User: The target is a DUF1310 family protein from Streptococcus suis.

Target sequence: MKTWQKWLAGTLASITILIGLGVMYHMNKEQELREEMIKIVESDEAKKLFEEELKYLDPKALTEDGLIKTYEVDYDSLEKNPMNGFSVHLIINADKDTYLRVHLGRYSTDGGFEISGVDESDRFSELIN

Starting minibinder sequence: MSEEEREVAEFERNEEAFVRALRRQKARAEAAGLDPNRVYVVTLENLGRRIRLYFWYNEREGEFDFVFEGVDNRPLFRRITRVVRRVLR

Computed backbone of the complex, before any changes:
């Protein structure tokens, strides 16, 4: 094998390894962030915040008489936001098109979470309004 | 009238100015090509309290996303949210 071919092969292998390490680091970072978001949305603190928000919008929420009867977390919707928080969809009444997008952030001095933003899908707005 | 009701009434008096500022910032976002890495801010003074709206284009959702800072009043939060949602949609 000629010397220039050995140099070329070594350079390409090194670049490939660096790209692979970069991709692996990024994938691990995203998984860690996702696991953290899941832990937060499954917490009692988050459940209380979600229920309070839904009951503010529909006072009979999560009862037979409510417009909002059930909710579930859409784990595929978890997304970091640029304000050091994240968003998640709450799927309403088992209808994927009826959802509330909720932003959670840590803004209190106690380190507690709060809802810092709420956006309604069109179907959600039609249900409530 | 409660303090919460006073804050909502004050916002209602200034709603048109807030909407104009928000439309201006939305136009800037559109002129910049809806860059998802740009965060835009609209500041509102409401009875001496500073409220900051942050918004950005969410490529994943295909629409603007937004959060507030400085709003403790739930009726006011809901009122501003409805206005922002209408303008940014």
């Amino acid at each position: 094998m000629k010397t220039w071919q050995k140099w070329l092969a070594g350079t390409l292998a090194s670049i490939t390894i660096l790209i692979g390490l970069g991709v692996m680091y990024h994938m691990n970072k995203e998984q860690e962030l996702r696991e953290e978001m899941i832990k937060i949305v499954e917490s009692d603190e988050a459940k209380k915040l979600f229920e309070e928000e839904l009951k503010y919008l529909d006072p009979k929420a999560l009862t037979e008489d409510g417009l909002i009867k059930t909710y579930e977390v859409d784990y595929d919707s978890l997304e970091k936001n640029p304000m050091n928080g994240f968003s998640v969809h709450l799927i309403i009444n088992a209808d994927k098109d009826t959802y509330l997008r909720v932003h959670l952030g840590r803004y209190s001095t106690d380190g507690g979470f709060e809802i810092s933003g709420v956006d309604e899908s069109d179907r959600f707005s039609e249900l409530i309004n | 009238m409660s303090e919460e009701e006073r804050e909502v009434a004050e916002f209602e008096r200034n709603e048109e100015a807030f909407v104009r500022a928000l439309r201006r910032q939305k136009a800037r976002a559109e002129a910049a090509g809806l860059d998802p890495n740009r965060v835009y801010v609209v500041t509102l003074e409401n009875l001496g309290r500073r409220i900051r709206l942050y918004f950005w284009y969410n490529e994943r959702e295909g629409e603007f996303d937004f959060v507030f800072e400085g709003v403790d009043n739930r009726p006011l939060f809901r009122r501003i949210t409805r206005v922002v949602r209408r303008v940014l949609r």

Model: Every structure and outcome here is computed, not measured in an assay.

User: Tell me plainly whether the binder mutation D65->E helps or harms binding.

Model: It harms predicted binding severely. On the binder's third strand, D65 forms a salt bridge with target R101 and both hydrogen-bonds to and packs against target H103. The variant has no reliable placement on the target. Glutamate keeps the charge but is one carbon longer, which suggests that reach matters here. The starting design remains the parent sequence.

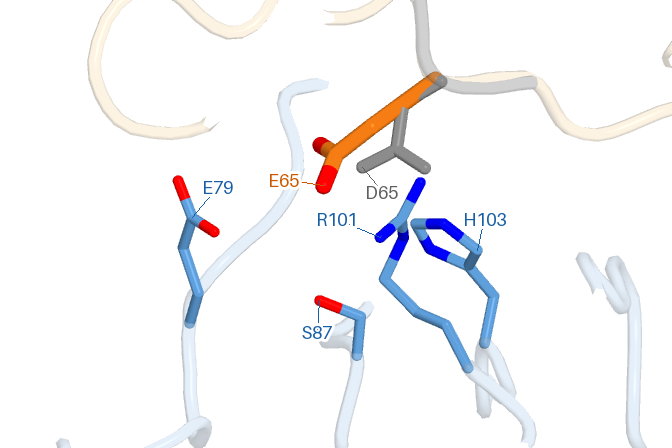
D65->E overlaid on the parent's pose, with the old side chain gray, the new one orange and target residues E79, S87, R101 and H103 blue. In every panel, a dashed line is a polar contact in that particular model; the text follows the consensus of the predictions, so the two can differ.

User: I'm worried R60->H might wreck binding. Should I be?

Model: Yes, to a degree: binding is predicted to worsen. From a binder loop, R60 hydrogen-bonds to the backbone of target D76 and L78 and rests against target E79. The shorter, mostly neutral histidine makes no lasting contact, and the binder docks differently. The mutation is dropped.

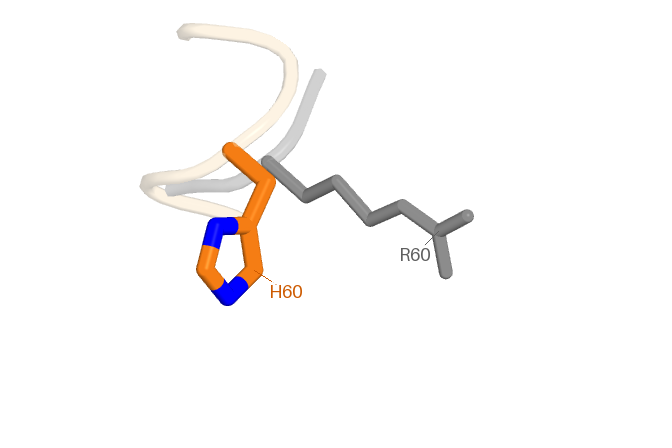
R60->H in the variant's pose, with no target residue near enough to draw.

User: Classify the effect of R60->Y on binding as increased, decreased or unchanged.

Model: Essentially unchanged, in the prediction. Tyrosine also gives up the arginine's contacts and shifts the pose, so losing those contacts cannot by itself explain the histidine result. The parent sequence keeps R60.

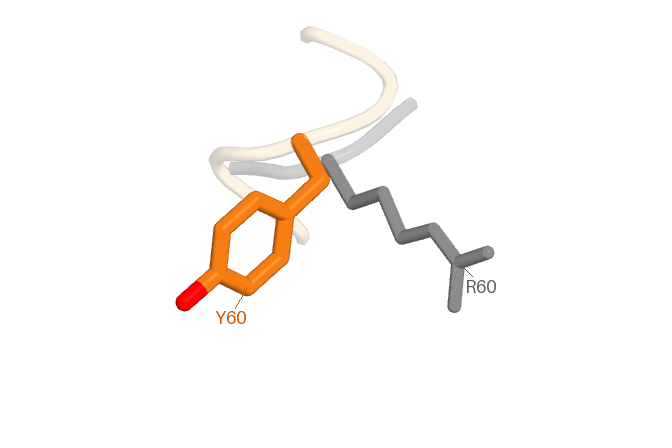
R60->Y in the variant's pose, with no target residue within drawing range.

User: Does L34->G + N58->R + R74->P help or harm?

Model: It harms modelled binding, and the docking becomes uncertain. In the binder, loop residue L34 has no stable target contact, N58 on the second strand hydrogen-bonds to target E79, and R74 in the second helix pairs with target E53 and leans on target Y56. Proline removes that charge and may distort the helix, but the three effects cannot be separated. None is kept.

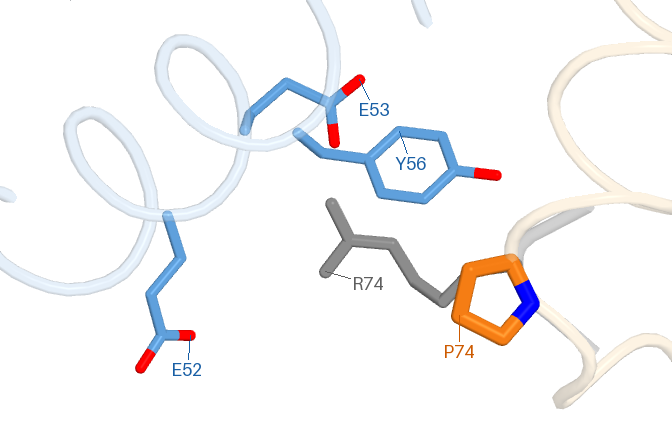
R74->P overlaid on the parent's pose, beside target E52, E53 and Y56.

User: Should I worry that R20->A will ruin binding?

Model: No, it is predicted to enhance binding greatly. Position 20 lies in the binder's first helix, and neither arginine nor alanine there engages the target, so contacts don't explain the gain. Alanine suits helices and might steady the fold, though that is conjecture. This variant becomes the parent sequence.

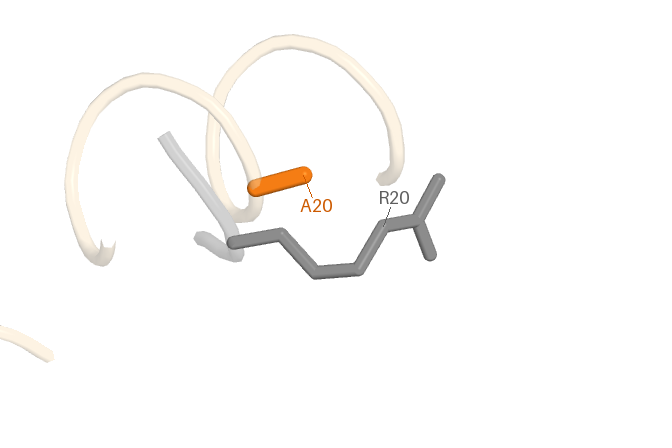
R20->A, with no target residue close enough to show.

User: Is binding increased, decreased or unchanged by F66->L + R74->A + R78->Q?

Model: Sharply decreased, by prediction. In the parent sequence, F66 on the third strand lies against target D119. In the second helix, R74 bridges to target E53 and touches target Y56, while R78 packs against target Y56 and L57. The smaller replacements hold none of these contacts, and the pose changes. Losing grip through both strand and helix is a plausible cause. The variant is discarded.

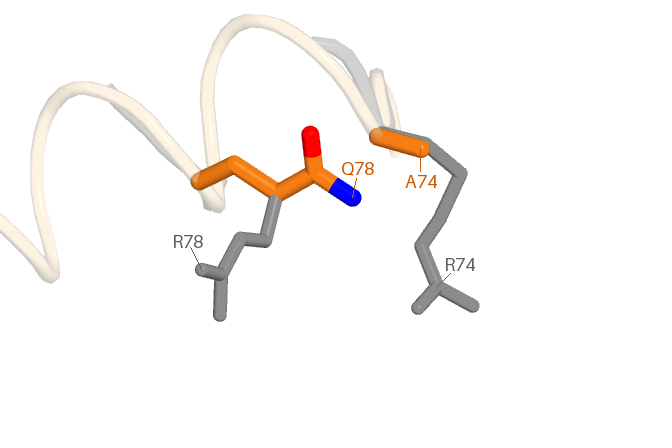
R74->A and R78->Q in the variant's pose, with no target residue near enough to draw.

User: Tell me plainly whether F77->Y + R78->Q + R89->E helps or harms.

Model: It does major harm to predicted binding, leaving no trustworthy pose. Binder F77, in the second helix, sits on target S116, G117 and V118, where an added hydroxyl may not fit. Glutamine at 78 offers less surface to target Y56 and L57. The binder's terminal R89 only grazes target D122, but glutamate would bring a negative charge toward that acid. Any of these could contribute, and the parent sequence stands.

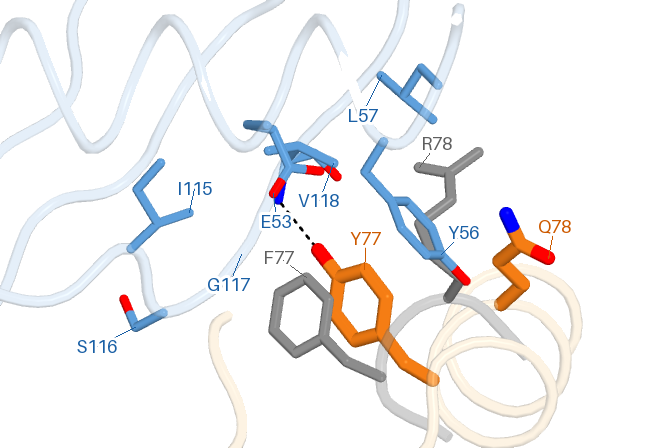
F77->Y and R78->Q near target E53, Y56, L57 and S116 to V118.

User: I'm worried about E45->Q. Could it wreck binding?

Model: No, binding is expected to improve. Position 45, on the binder's first strand, has no persistent target contact before or after. Removing a negative charge might suit this acid-rich target, but the contacts offer no explanation. The mutation joins R20->A in the parent sequence.

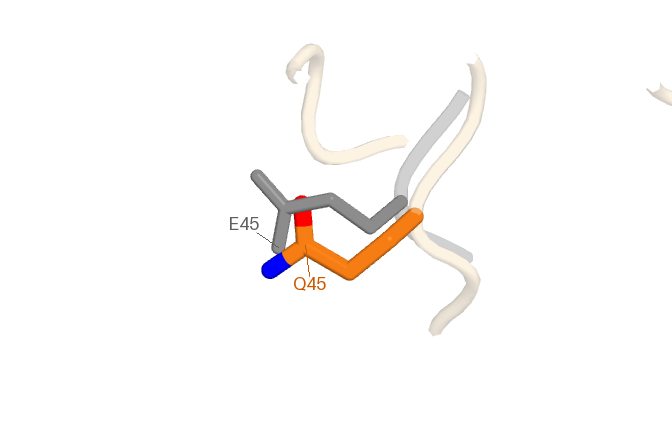
E45->Q, with no target residue within drawing range.

User: Classify R50->L: increased, decreased or unchanged?

Model: Predicted binding is about unchanged. This second-strand position stays out of the interface with either side chain, which fits its tolerance of a swap from charged to hydrophobic. The parent sequence retains R50.

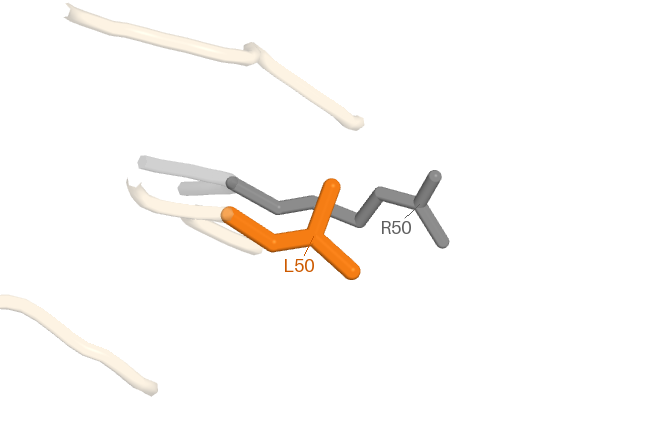
R50->L, with no target residue close enough to show.

User: Does R49->K + D72->S + R78->Y help or harm binding?

Model: It helps, in the prediction. Binder positions 49, on the second strand, and 72, in a loop, make no regular target contact in either form. At 78, the parent's arginine packs only against target Y56, whereas tyrosine lies against target E53, Y56, L57 and V118 and hydrogen-bonds to E53. A broad ring with a polar tip seems well matched to that partly hydrophobic patch, although this variant alone cannot assign the credit. Binder R85 stops packing against target E120. All three mutations are carried forward.

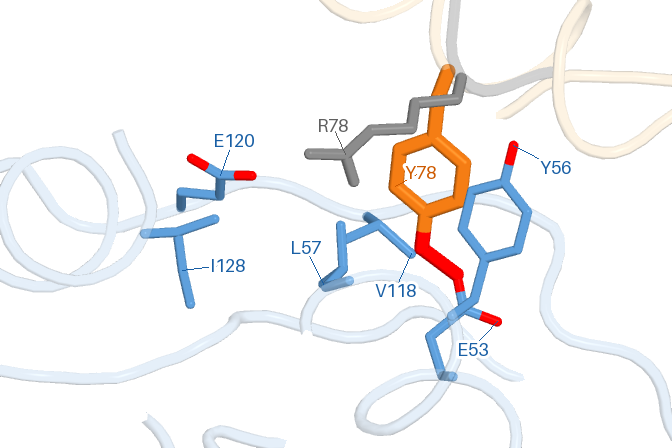
R78->Y among target E53, Y56, L57, V118, E120 and I128.

User: Should I fear for binding with V67->L?

Model: No, it seems to leave predicted binding alone. On the third strand, leucine touches target M83, H103 and S116 just as valine does, while binder Y78 loses touch with target V118. The site apparently accepts a larger hydrophobic group without rewarding it. V67 stays.

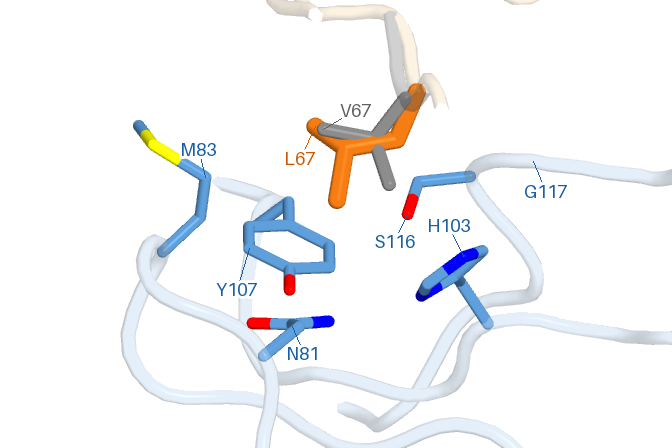
V67->L near target M83, H103 and S116.

User: How would you classify W56->Y + G70->A + F77->M?

Model: Computed binding is greatly decreased. Binder W56, on the second strand, covers target N81, P82 and H103, and the smaller tyrosine no longer reaches H103. Methionine at 77 merely brushes target E53, G117 and V118, giving up the phenyl ring's firm seat. Alanine at loop position 70 gains a faint touch on target E114.

Elsewhere, binder V39 picks up target M83 and binder P75 picks up target Y56, but the binder's E61 loses its hydrogen bond to target H89, and its F66 and R89 let go of target D119. Poorer aromatic packing may loosen the wider interface, though no single mutation can be blamed. The variant is dropped.

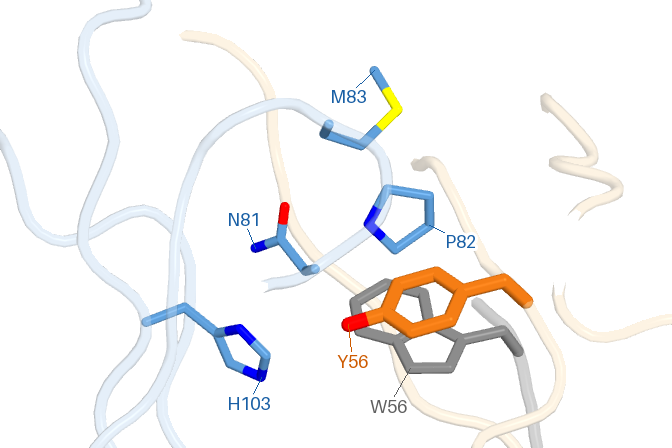
Binder W56->Y beside target N81, P82, M83 and H103.

User: Plainly, does E63->D + V67->T + R89->Y help or harm?

Model: It harms predicted binding badly. On the third strand, shortening E63 forfeits its salt bridge with target R101, and the more polar threonine at 67 keeps target H103 and S116 but loses M83. In this parent sequence, R89 forms salt bridges with target D119 and D122 and hydrogen-bonds to the backbone of target E120. Tyrosine manages only a hydrogen bond to D119.

Binder W56 and P75 gain some packing, while binder E61 parts from target H89 and binder F66 and R85 no longer pack on target D119. The combined loss of charge pairs probably matters. Nothing is carried forward.

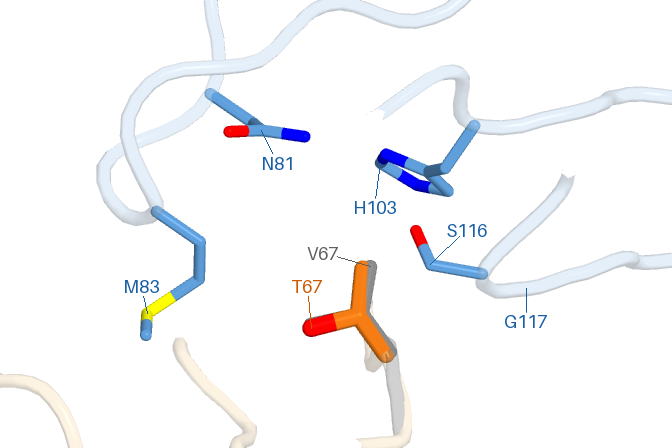
V67->T near target M83, H103 and S116.

User: I'm worried that Y78->R might wreck binding. Should I be?

Model: Yes, binding is predicted to weaken. Arginine forms a salt bridge with target E53 and still touches target Y56, but loses target L57 and V118. Because binder K49 and S72 remain, this reversal isolates the benefit of tyrosine, whose wider packing appears to be worth more than the charge pair. Y78 stays.

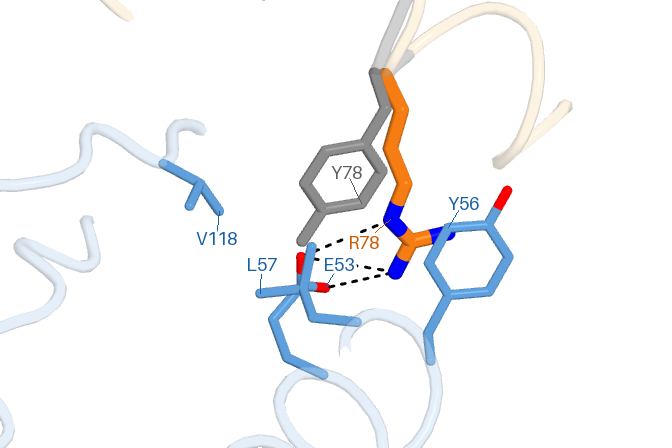
Y78->R facing target E53, Y56, L57 and V118.

User: Classify the effect of R85->P on binding.

Model: Steeply decreased in the prediction, with no dependable docking. Late in the second helix, binder R85 packs on target D119, forms salt bridges with target D119 and E120, and hydrogen-bonds to target S125 and the E120 backbone. Proline cannot supply those polar bonds and tends to break helices, so both chemistry and shape may suffer. R85 is retained.

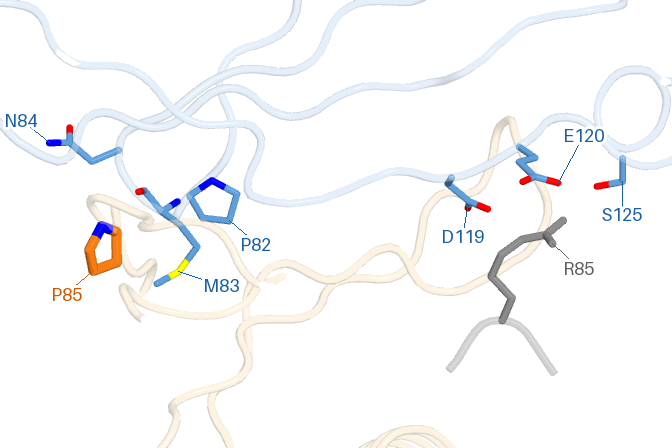
R85->P overlaid on the parent's pose, near target D119, E120 and S125.

User: Tell me whether N58->S + F68->I + R74->W helps or harms.

Model: It harms modelled binding heavily. Serine at 58 loses the hydrogen bond to target E79 and only skims target R101. Isoleucine at 68, on the third strand, preserves the backbone hydrogen bond with target S116, which needs no particular side chain. Tryptophan at 74 lies against target E53 and Y56 but cannot form the salt bridge.

Binder R60, E61 and F66 also lose contacts with target L78, H89 and D119, respectively. The missing polar links may be responsible, but the individual shares are unknown. The parent sequence is unchanged.

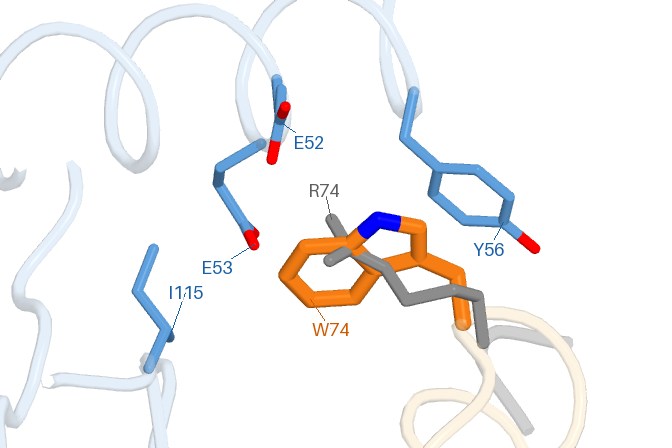
R74->W beside target E52, E53, Y56 and I115.

User: Is Y54->F a reason to worry about binding?

Model: No, predicted binding holds about level. On the second strand, either ring packs against target M83, suggesting that the hydroxyl adds little. Y54 is kept.

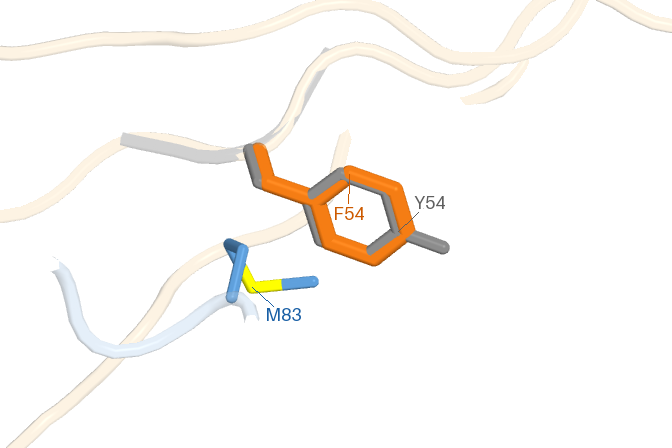
Y54->F next to target M83.

User: Does F64->I + D65->V + R89->Y leave binding increased, decreased or unchanged?

Model: Predicted binding is greatly decreased. On the third strand, isoleucine gives up F64's light touch on target R101 and D119. Valine at 65 can form neither the salt bridge with target R101 nor the hydrogen bond to target H103, and scarcely meets them. Tyrosine at 89 trades the arginine's polar bonds for a glancing contact with target D119.

Binder W56 and E61 also lose target H103 and H89, and new packing by binder V39 and E69 does not compensate. The result fits a need for aspartate at 65 without isolating it. The variant is rejected.

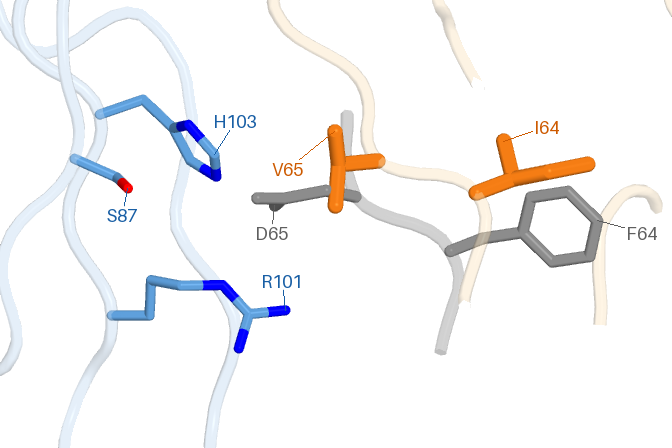
D65->V and F64->I near target S87, R101 and H103.

User: Which design comes out best, and what does this target want?

Model: The best carries R20->A + E45->Q + R49->K + D72->S + R78->Y. It has a confidently modelled interface and is predicted to bind far better than the start.

Final sequence: MSEEEREVAEFERNEEAFVAALRRQKARAEAAGLDPNRVYVVTLQNLGKRIRLYFWYNEREGEFDFVFEGVSNRPLFYRITRVVRRVLR

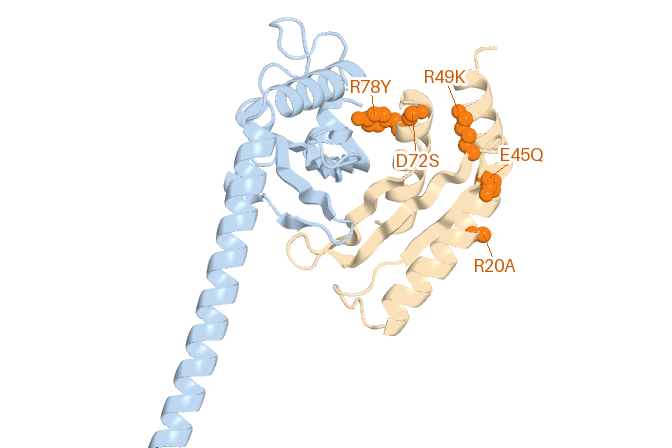
The final complex, with the target pale blue, the binder pale orange and side chains that differ from the start as orange spheres.

The predictions favor acidic binder residues at 61, 63 and 65 around target R101, especially the short aspartate at 65, which also engages target H103. They favor arginine at 74 for target E53, and at 85 and 89 for the acidic patch of target D119, E120 and D122.

For packing, they favor binder W56 over target N81, P82 and H103, F77 on target S116 to V118, and Y78 across target E53, Y56, L57 and V118. Binder N58 hydrogen-bonds to target E79, and the backbone at 68 pairs with target S116. Position 54 accepts tyrosine or phenylalanine, and 67 valine or leucine. Away from the interface, A20 and Q45 improve predicted binding for reasons the contacts don't reveal.

The predictions argue against lengthening D65, placing histidine at 60, restoring arginine at 78 or putting proline in the second helix. Combinations that remove charge pairs or shrink the interface aromatics also fare poorly, although the evidence for positions 56, 58, 63, 74, 77 and 89 comes only from variants with several mutations, and position 61 is never varied.